# Mutational analysis of a minibinder against a bacterial globin domain

Target, a bacterial globin domain-containing protein: MDDRQIKLVQDSWAHVTPLGVKFTREFYNLLFEEHPEVEQLFPDSMVLQEKLLFKMINSAVSCLPSEEVFVRMMSRLGDRHRDFGLSSVHYSFFLHCLMASMKDALADEWTGELESAWREVFKGMSLGMLTAGS

Starting binder, 75 residues: RRRRRRDDDDDERRDRLIDLYALVFVLMIALIIYYRALRRAAREGDGERARRLRRRYERFRRRQIAVLREADELL

In silico complex, binder last:
Amino acid sequence: MDDRQIKLVQDSWAHVTPLGVKFTREFYNLLFEEHPEVEQLFPDSMVLQEKLLFKMINSAVSCLPSEEVFVRMMSRLGDRHRDFGLSSVHYSFFLHCLMASMKDALADEWTGELESAWREVFKGMSLGMLTAGS
Amino acid sequence: RRRRRRDDDDDERRDRLIDLYALVFVLMIALIIYYRALRRAAREGDGERARRLRRRYERFRRRQIAVLREADELL
């Protein structure tokens, strides 16, 4: 990502952070709407799931200005799931729901340029998880 | 006089929380993927594949419960 894309992501994320877990609650609502069969896989209370996902995204965005820190964070994530047998295609439905949630949260401020920047963030997270540990 | 290593404990807790954030995310994806594969194998009547996928799914589910419990204790 270039410096302009990083700035766009960080500025837009600053507009989302006041929502807190409301943002990640909307993400899970969308996920369950699109894939209703998976809702049973989650605990009855989603409070912790929503909180943990929000903290993960916030950490990833905070690391964007430092390529070394971002790569190190993604490497740690990748080491955690090497045995799960996942691939980039497995992350795509999550990326779709995250992008849609970001678009809803930012409403009229959502642009094609901002969409491209956030897509790079989420792709970077997925790729870091798949390729870390090598 | 020795004081507790509070800064070391806080750093270790923060590092563990970051690891747990990642594990929750990855386990969520894994559970969805293996659950859908399990359902597909069952619809196709492939009992042997369905049993193998169920064992993996159950292992990931137990791990998810443990990770969520640990995260709750640390938060």

The site is a largely helical surface of the target. It combines hydrophobic residues, including Phe42, Leu52, Met56, Phe84 and Phe94, with polar and charged ones such as Gln49, Arg76, Arg80 and His81. The binder's first helix makes most of the contacts, and its second helix adds others around target Leu41, Leu48 and Phe84.

All structures are models, and each effect on binding comes from computation rather than experiment. Every mutant is built from and compared with the current lead, initially the starting binder.

## 1. Ile29Glu

Ile29Glu is predicted to improve binding greatly. In the binder's first helix, Ile29 packs against target Leu86, His90, Tyr91 and Phe94. Glutamate keeps the contact with Phe94 and forms hydrogen bonds to target His81 and Ser126. The gain probably comes from satisfying polar groups that lie within an otherwise hydrophobic surface, which isoleucine cannot do. This mutant becomes the current lead.

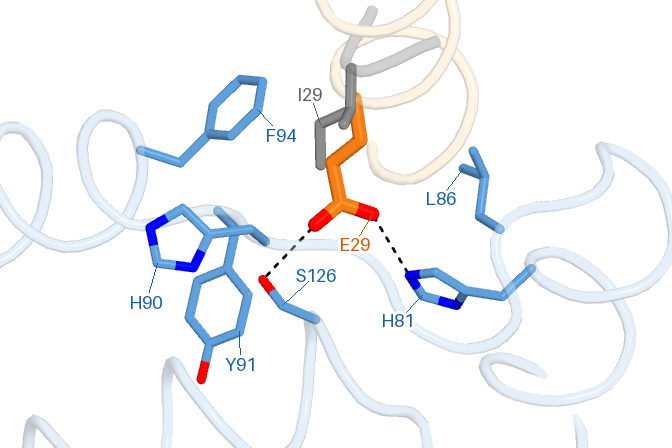
Ile29Glu near target His81, Phe94 and Ser126, with the old side chain in gray, the new one in orange and target residues in blue. Throughout, dashed lines are the polar contacts of just the one model drawn; the discussion ignores those that don't recur across predictions.

## 2. Arg59Tyr

Predicted binding is impaired by Arg59Tyr. Neither side chain at this second-helix position touches the target consistently, so the contacts do not explain the loss. Arg59 stays.

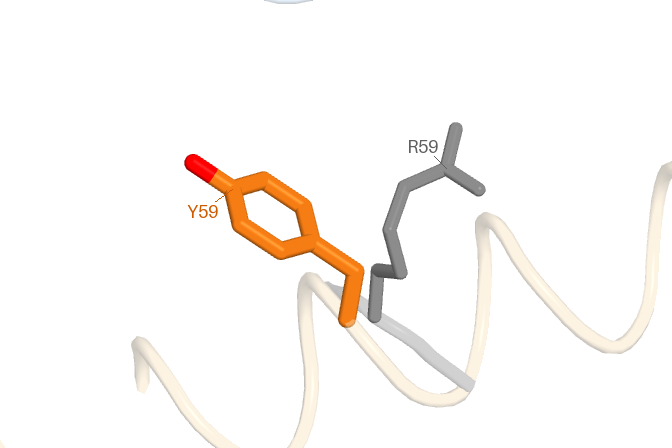
Arg59Tyr, with no target residue near enough to be drawn.

## 3. Leu68Asn

Leu68Asn is predicted to impair binding. Leucine in the second helix rests against target Leu48; asparagine keeps that contact and adds a hydrogen bond to target Gln49. The new bond may not repay the loss of a nonpolar, helix-favoring side chain, and Leu68 is retained.

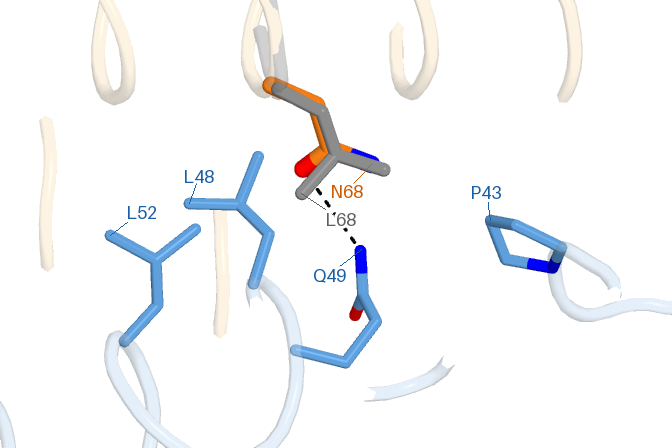
Leu68Asn beside target Pro43, Leu48, Gln49 and Leu52.

## 4. Phe25Ala

With Phe25Ala, modelled binding is severely impaired, and no reliable complex emerges. The ring, in the middle of the first helix, lies against target Leu53, Met56, Met125 and Ser126. A methyl group would leave most of that pocket empty, which suggests that the ring is an anchor. The current lead stands.

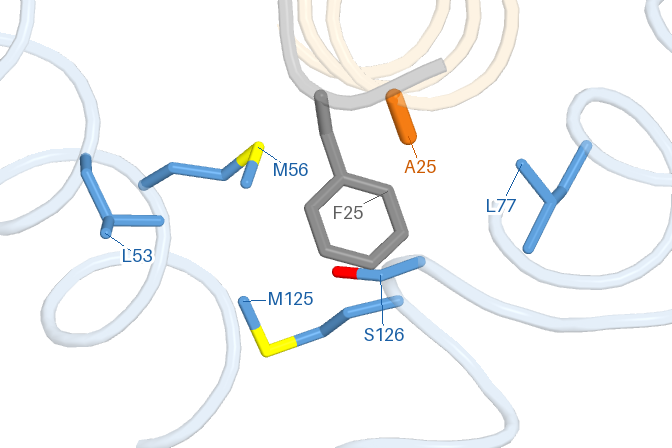
Phe25Ala among target Leu53, Met56, Met125 and Ser126.

## 5. Leu23Glu, Phe25Leu, Ile32Val and Tyr57His

Together, Leu23Glu, Phe25Leu, Ile32Val and Tyr57His are predicted to impair binding greatly, and the binder's placement becomes uncertain. In the current lead, Leu23 touches target Arg80 and Phe84, Phe25 fills its pocket, and Tyr57 meets target Leu41. Ile32 sits among target Val38, Leu41, Phe42, Phe93 and Phe94. Each replacement is smaller or more polar, so lost packing is plausible, but no single mutation can be blamed. None is kept.

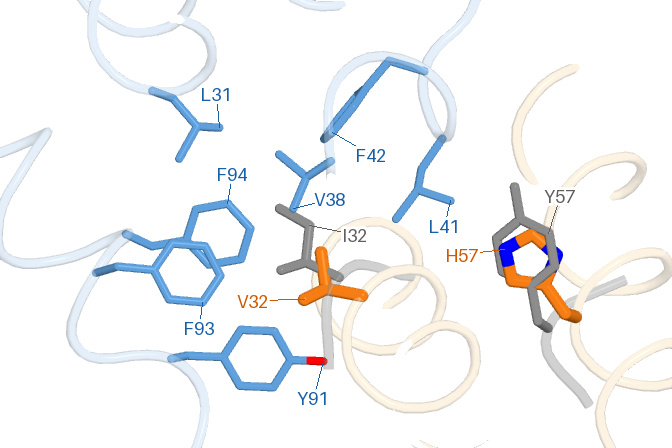
Ile32Val and Tyr57His near target Val38, Leu41, Phe42, Phe93 and Phe94.

## 6. Asp15Tyr, Leu31Ala, Asp72Glu and Leu75Ile

The mutant carrying Asp15Tyr, Leu31Ala, Asp72Glu and Leu75Ile shows a large predicted impairment and is set aside. Tyr15 gives up a salt bridge with target Arg76 and lies against target Arg72 instead. The other positions change little: binder residue 31 still grazes target Leu41, residue 72 still meets target Leu48, and Ile75 adds target Leu52 to its lysine contacts. The salt bridge is the clearest loss, although its effect is not isolated.

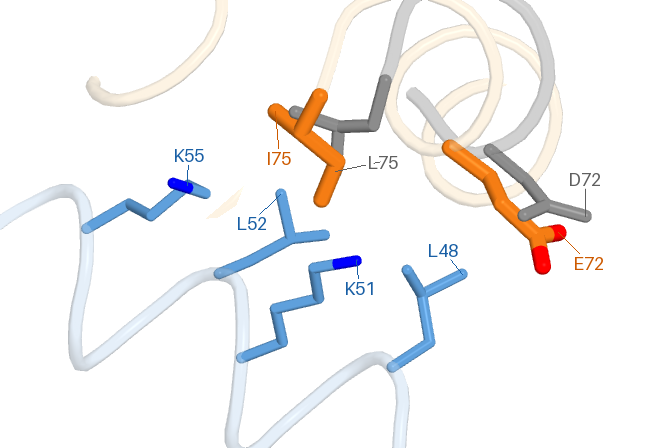
Leu75Ile and Asp72Glu beside target Leu48, Lys51, Leu52 and Lys55.

## 7. Asp15Glu

Asp15Glu is predicted to improve binding. Both acids pair with target Arg76, so the contacts alone do not explain the gain. Glutamate's longer reach may suit the salt bridge better, and it generally favors a helix more than aspartate does. Glu15 joins the current lead.

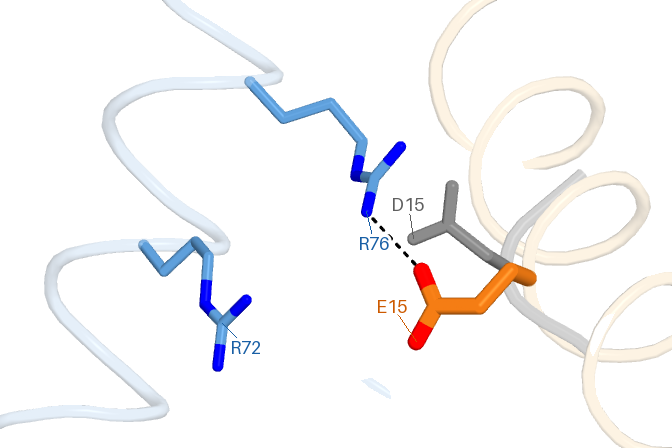
Asp15Glu near target Arg72 and Arg76.

## 8. Glu29Asp, Tyr35Leu, Leu68Glu and Asp72Glu

Combining Glu29Asp, Tyr35Leu, Leu68Glu and Asp72Glu sharply impairs computed binding and yields no dependable bound structure. The shorter Asp29 may not reach target His81 and Ser126, and Leu35 cannot reproduce tyrosine's hydrogen bond to target Gln40. Glu68 brings a charge to target Pro43 and Leu48, beside the lengthened acid at binder position 72. These effects cannot be separated, and the set is dropped.

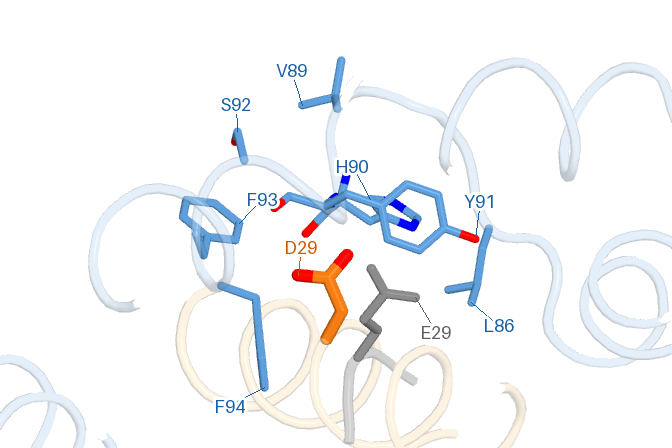
Glu29Asp near target Leu86, Tyr91, Ser92 and Phe94.

## 9. Gln64His

Predicted binding improves with Gln64His. Glutamine in the second helix only brushes target Leu41, Phe42, Pro43 and Gln49, whereas histidine packs against Pro43 and hydrogen-bonds to Gln49. A compact polar ring appears to suit this spot, even though binder Arg61 loses a hydrogen bond to the backbone of target Gln40. His64 is carried forward.

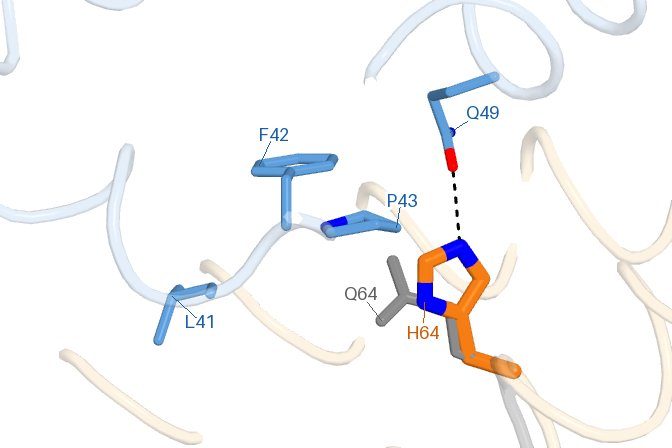
Gln64His beside target Leu41, Phe42, Pro43 and Gln49.

## 10. Asp19Gly, Ile32Glu, Arg61Leu and Leu68Ile

Asp19Gly, Ile32Glu, Arg61Leu and Leu68Ile are jointly predicted to impair binding severely, leaving the docking unresolved. Glycine cannot form Asp19's salt bridges with target Arg76 and Arg80, and Glu32 would put a charge among target Val38, Phe42, Phe93 and Phe94. Either could matter more than replacing the marginal Arg61 or reshaping Leu68 beside target Leu48. The current lead is unchanged.

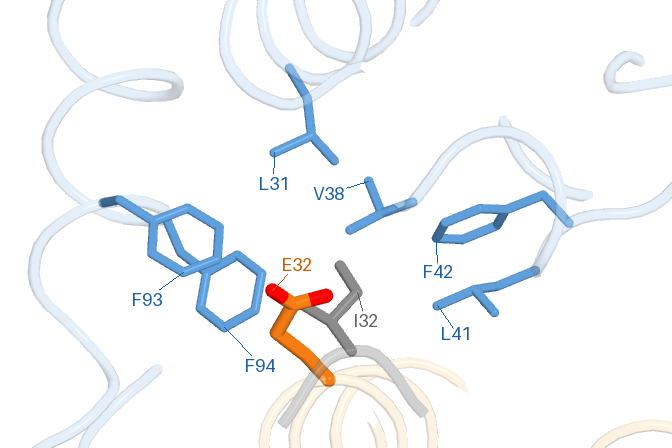
Ile32Glu, laid onto the earlier design's pose, among target Val38, Phe42, Phe93 and Phe94.

## 11. Glu15Arg, Leu27Gln, Glu29Ala and Tyr57Phe

For Glu15Arg, Leu27Gln, Glu29Ala and Tyr57Phe, the prediction is a large impairment with no trustworthy binding mode. Arg15 would face the like charge of target Arg76, and Ala29 cannot hydrogen-bond to target His81 or Ser126. Gln27 makes a contact with target Phe84 more polar, while Phe57 keeps the ring that meets target Leu41. The first two are the likelier causes, and all four are discarded.

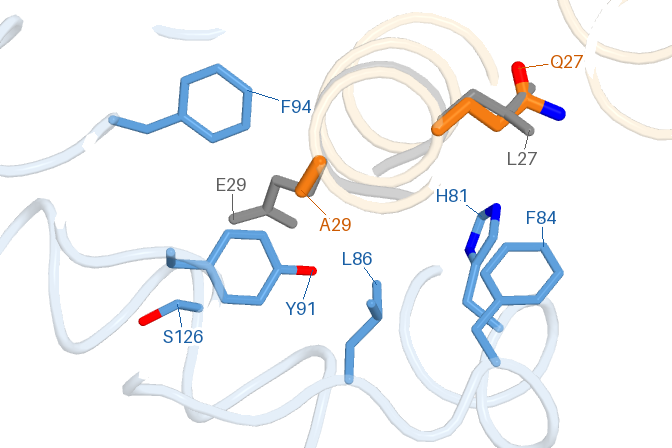
Glu29Ala and Leu27Gln near target His81, Phe84, Phe94 and Ser126.

## 12. Phe25Leu

On its own, Phe25Leu is predicted to impair binding greatly. Leucine keeps target Met125 and picks up Phe94, but loses Leu53, Met56 and Ser126. Hydrophobicity alone seems insufficient here, as the pocket appears to need the length and flat face of a ring. The mutation is not adopted.

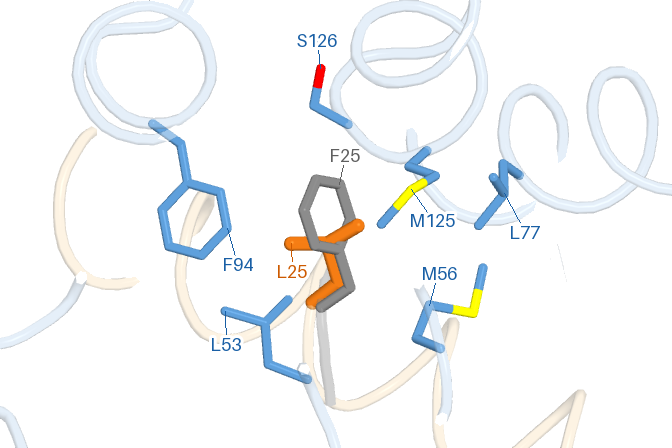
Phe25Leu among target Leu53, Met56, Phe94, Met125 and Ser126.

## 13. Tyr21Asp, Phe25Asp, Glu29Val and Ala71His

Tyr21Asp, Phe25Asp, Glu29Val and Ala71His together cause a steep fall in predicted binding, and no convincing complex forms. Small acids replace both the anchoring Phe25 and Tyr21, which covers target Leu52, Lys55 and Met56. Val29 lacks glutamate's hydrogen-bonding group, and His71 adds bulk against target Leu52. Any of these could contribute, and none is retained.

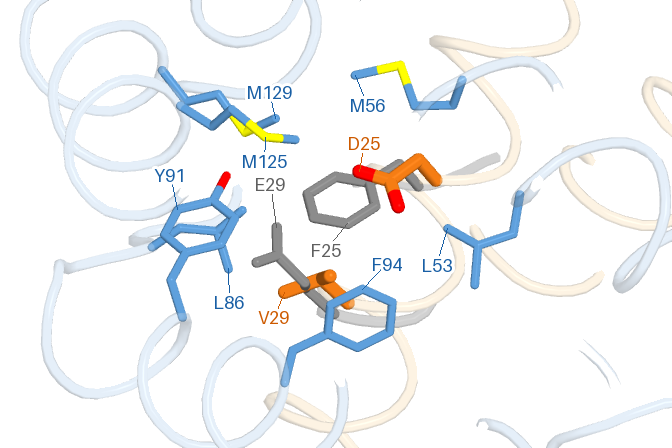
Phe25Asp and Glu29Val near target Leu53, Met56, Phe94 and Met125.

## 14. Val24Leu

Val24Leu is expected to impair binding greatly. Both side chains touch target Leu52, but the mutant loses the hydrogen bond from binder Glu29 to target Ser126 and the contact of binder Ala22 with target Arg76. Leucine's extra bulk may shift the first helix and disturb these more distant contacts. The current lead keeps Val24.

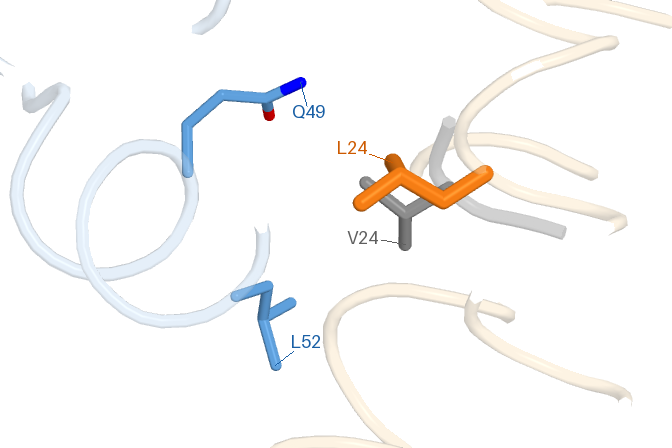
Val24Leu beside target Gln49 and Leu52.

## 15. His64Tyr

A large predicted impairment follows His64Tyr. Tyrosine meets target Phe42 but forfeits histidine's packing against target Pro43 and its hydrogen bond to target Gln49. Binder Ile18 and Ala22 also lose touch with target Arg76, suggesting that the larger ring displaces the binder. His64 remains.

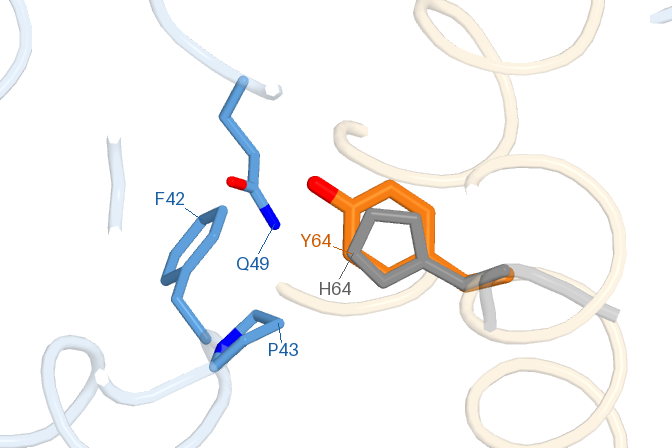
His64Tyr beside target Phe42, Pro43 and Gln49.

## 16. Val24Asn, Phe25Tyr, Leu27Ala and Met28Ser

As a group, Val24Asn, Phe25Tyr, Leu27Ala and Met28Ser are predicted to improve binding. Tyr25 keeps phenylalanine's contacts, extends to target Phe94 and Leu98, and hydrogen-bonds to target Ser126. Asn24 and Ser28 both hydrogen-bond to target Gln49. Asn24 still touches target Leu52, while Ser28 keeps target Phe42 and trades target Tyr28 for Phe94. Ala27 preserves the contact with target Phe84, and nearby binder Arg63 gains a salt bridge with target Asp83.

Adding polar partners while preserving the aromatic anchor may explain the gain, but no mutation can be credited individually. All four enter the current lead.

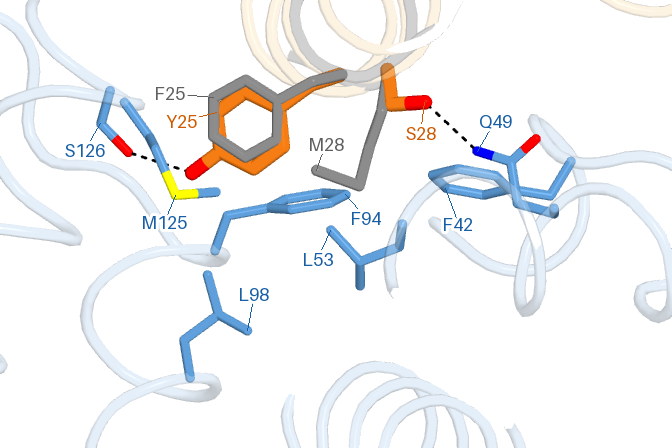
Phe25Tyr and Met28Ser among target Phe42, Gln49, Phe94, Leu98 and Ser126.

## 17. Tyr25Ile, Ala27Glu, Arg56Lys and Phe60Glu

Modelled binding is impaired by Tyr25Ile, Ala27Glu, Arg56Lys and Phe60Glu in combination. Ile25 keeps target Leu53 and Met56 and gains Met129, but loses Phe94, Leu98, Met125 and the hydrogen bond to Ser126. Glu27 and Glu60 bring charges to target Phe84, and binder residue 56 has little contact in either form. The result fits a preference for a ring at position 25 without isolating it. The current lead stands.

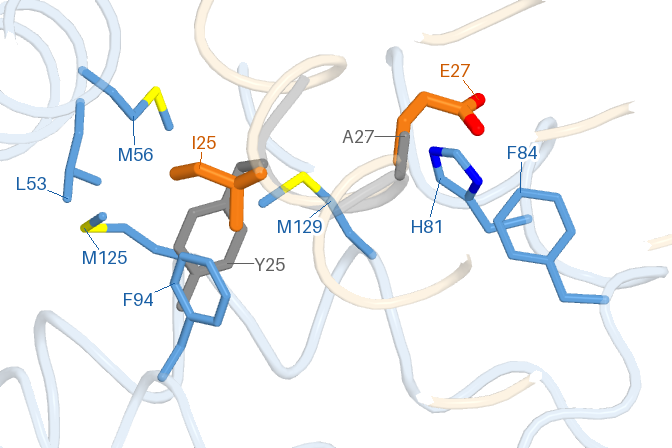
Tyr25Ile and Ala27Glu near target Leu53, Met56, Phe84 and Met129.

## 18. Arg36Met

Arg36Met is predicted to leave binding essentially unchanged. Methionine, like arginine, lies against target Phe93 and also touches target Glu37, so the positive charge seems dispensable. In this model binder Glu29 exchanges its hydrogen bonds to target His81 and Ser126 for the backbone of target Phe93 and Phe94, a caution that its exact partners are uncertain. Arg36 is kept.

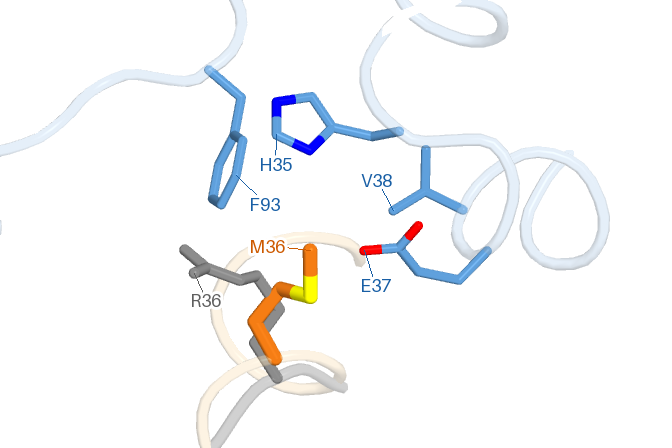
Arg36Met beside target Glu37, Val38 and Phe93.

## 19. Ile32Arg

Ile32Arg is predicted to impair binding severely, and the binder cannot be placed with confidence. Isoleucine fits among target Val38, Phe42, Phe93 and Phe94, where a long, charged side chain is probably both crowded and poorly solvated. The mutants containing Val32 or Glu32 are consistent with a need for a snug hydrophobic fit, though each carries other mutations. Ile32 stays.

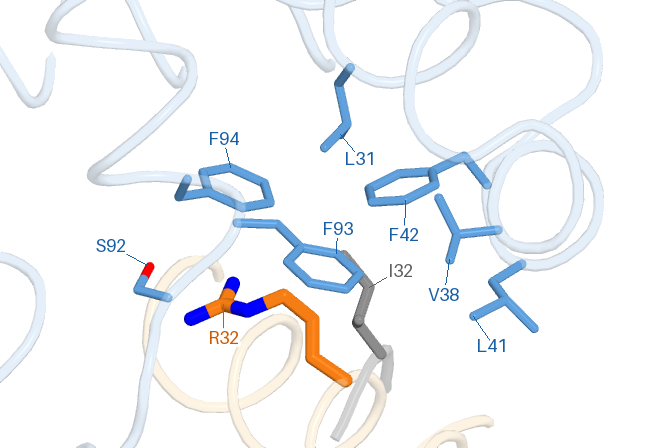
Ile32Arg, laid onto the earlier design's pose, among target Val38, Phe42, Phe93 and Phe94.

## Final design and interface requirements

The best design overall is mutant 16: RRRRRRDDDDDERRERLIDLYALNYVASEALIIYYRALRRAAREGDGERARRLRRRYERFRRRHIAVLREADELL

It differs from the start by Asp15Glu, Val24Asn, Phe25Tyr, Leu27Ala, Met28Ser, Ile29Glu and Gln64His. Its predicted binding is greatly improved, and its interface is modelled with confidence.

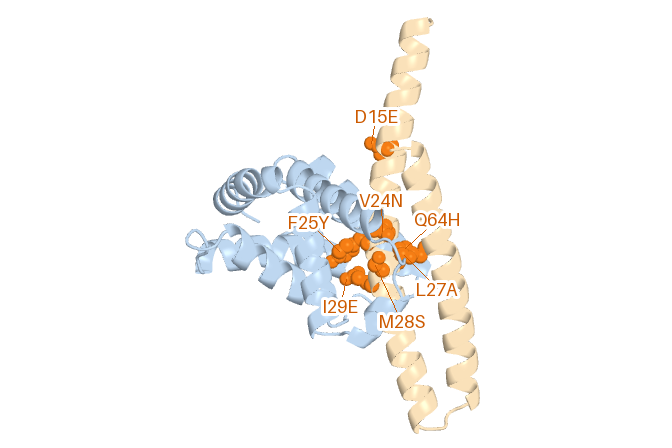
The whole final complex, with the target in pale blue, the binder in pale orange and side chains that differ from the start as orange spheres.

The predictions favor an interface carried by binder positions 25, 29 and 32. Position 25 needs an aromatic ring for the pocket at target Leu53, Met56 and Met125. Position 29 favors glutamate, able to reach polar groups such as target His81 and Ser126, and position 32 favors isoleucine against the target's phenylalanine cluster.

Around this core, the models favor glutamate at binder position 15 opposite target Arg76, histidine at 64 beside target Pro43 and Gln49, and leucine at 68 against target Leu48. Small polar residues at 24 and 28 also suit target Gln49, though the evidence for them comes only from a combined mutant. The predictions argue against removing the ring at 25, placing a charge at 32, or adding bulk with leucine at 24 or tyrosine at 64.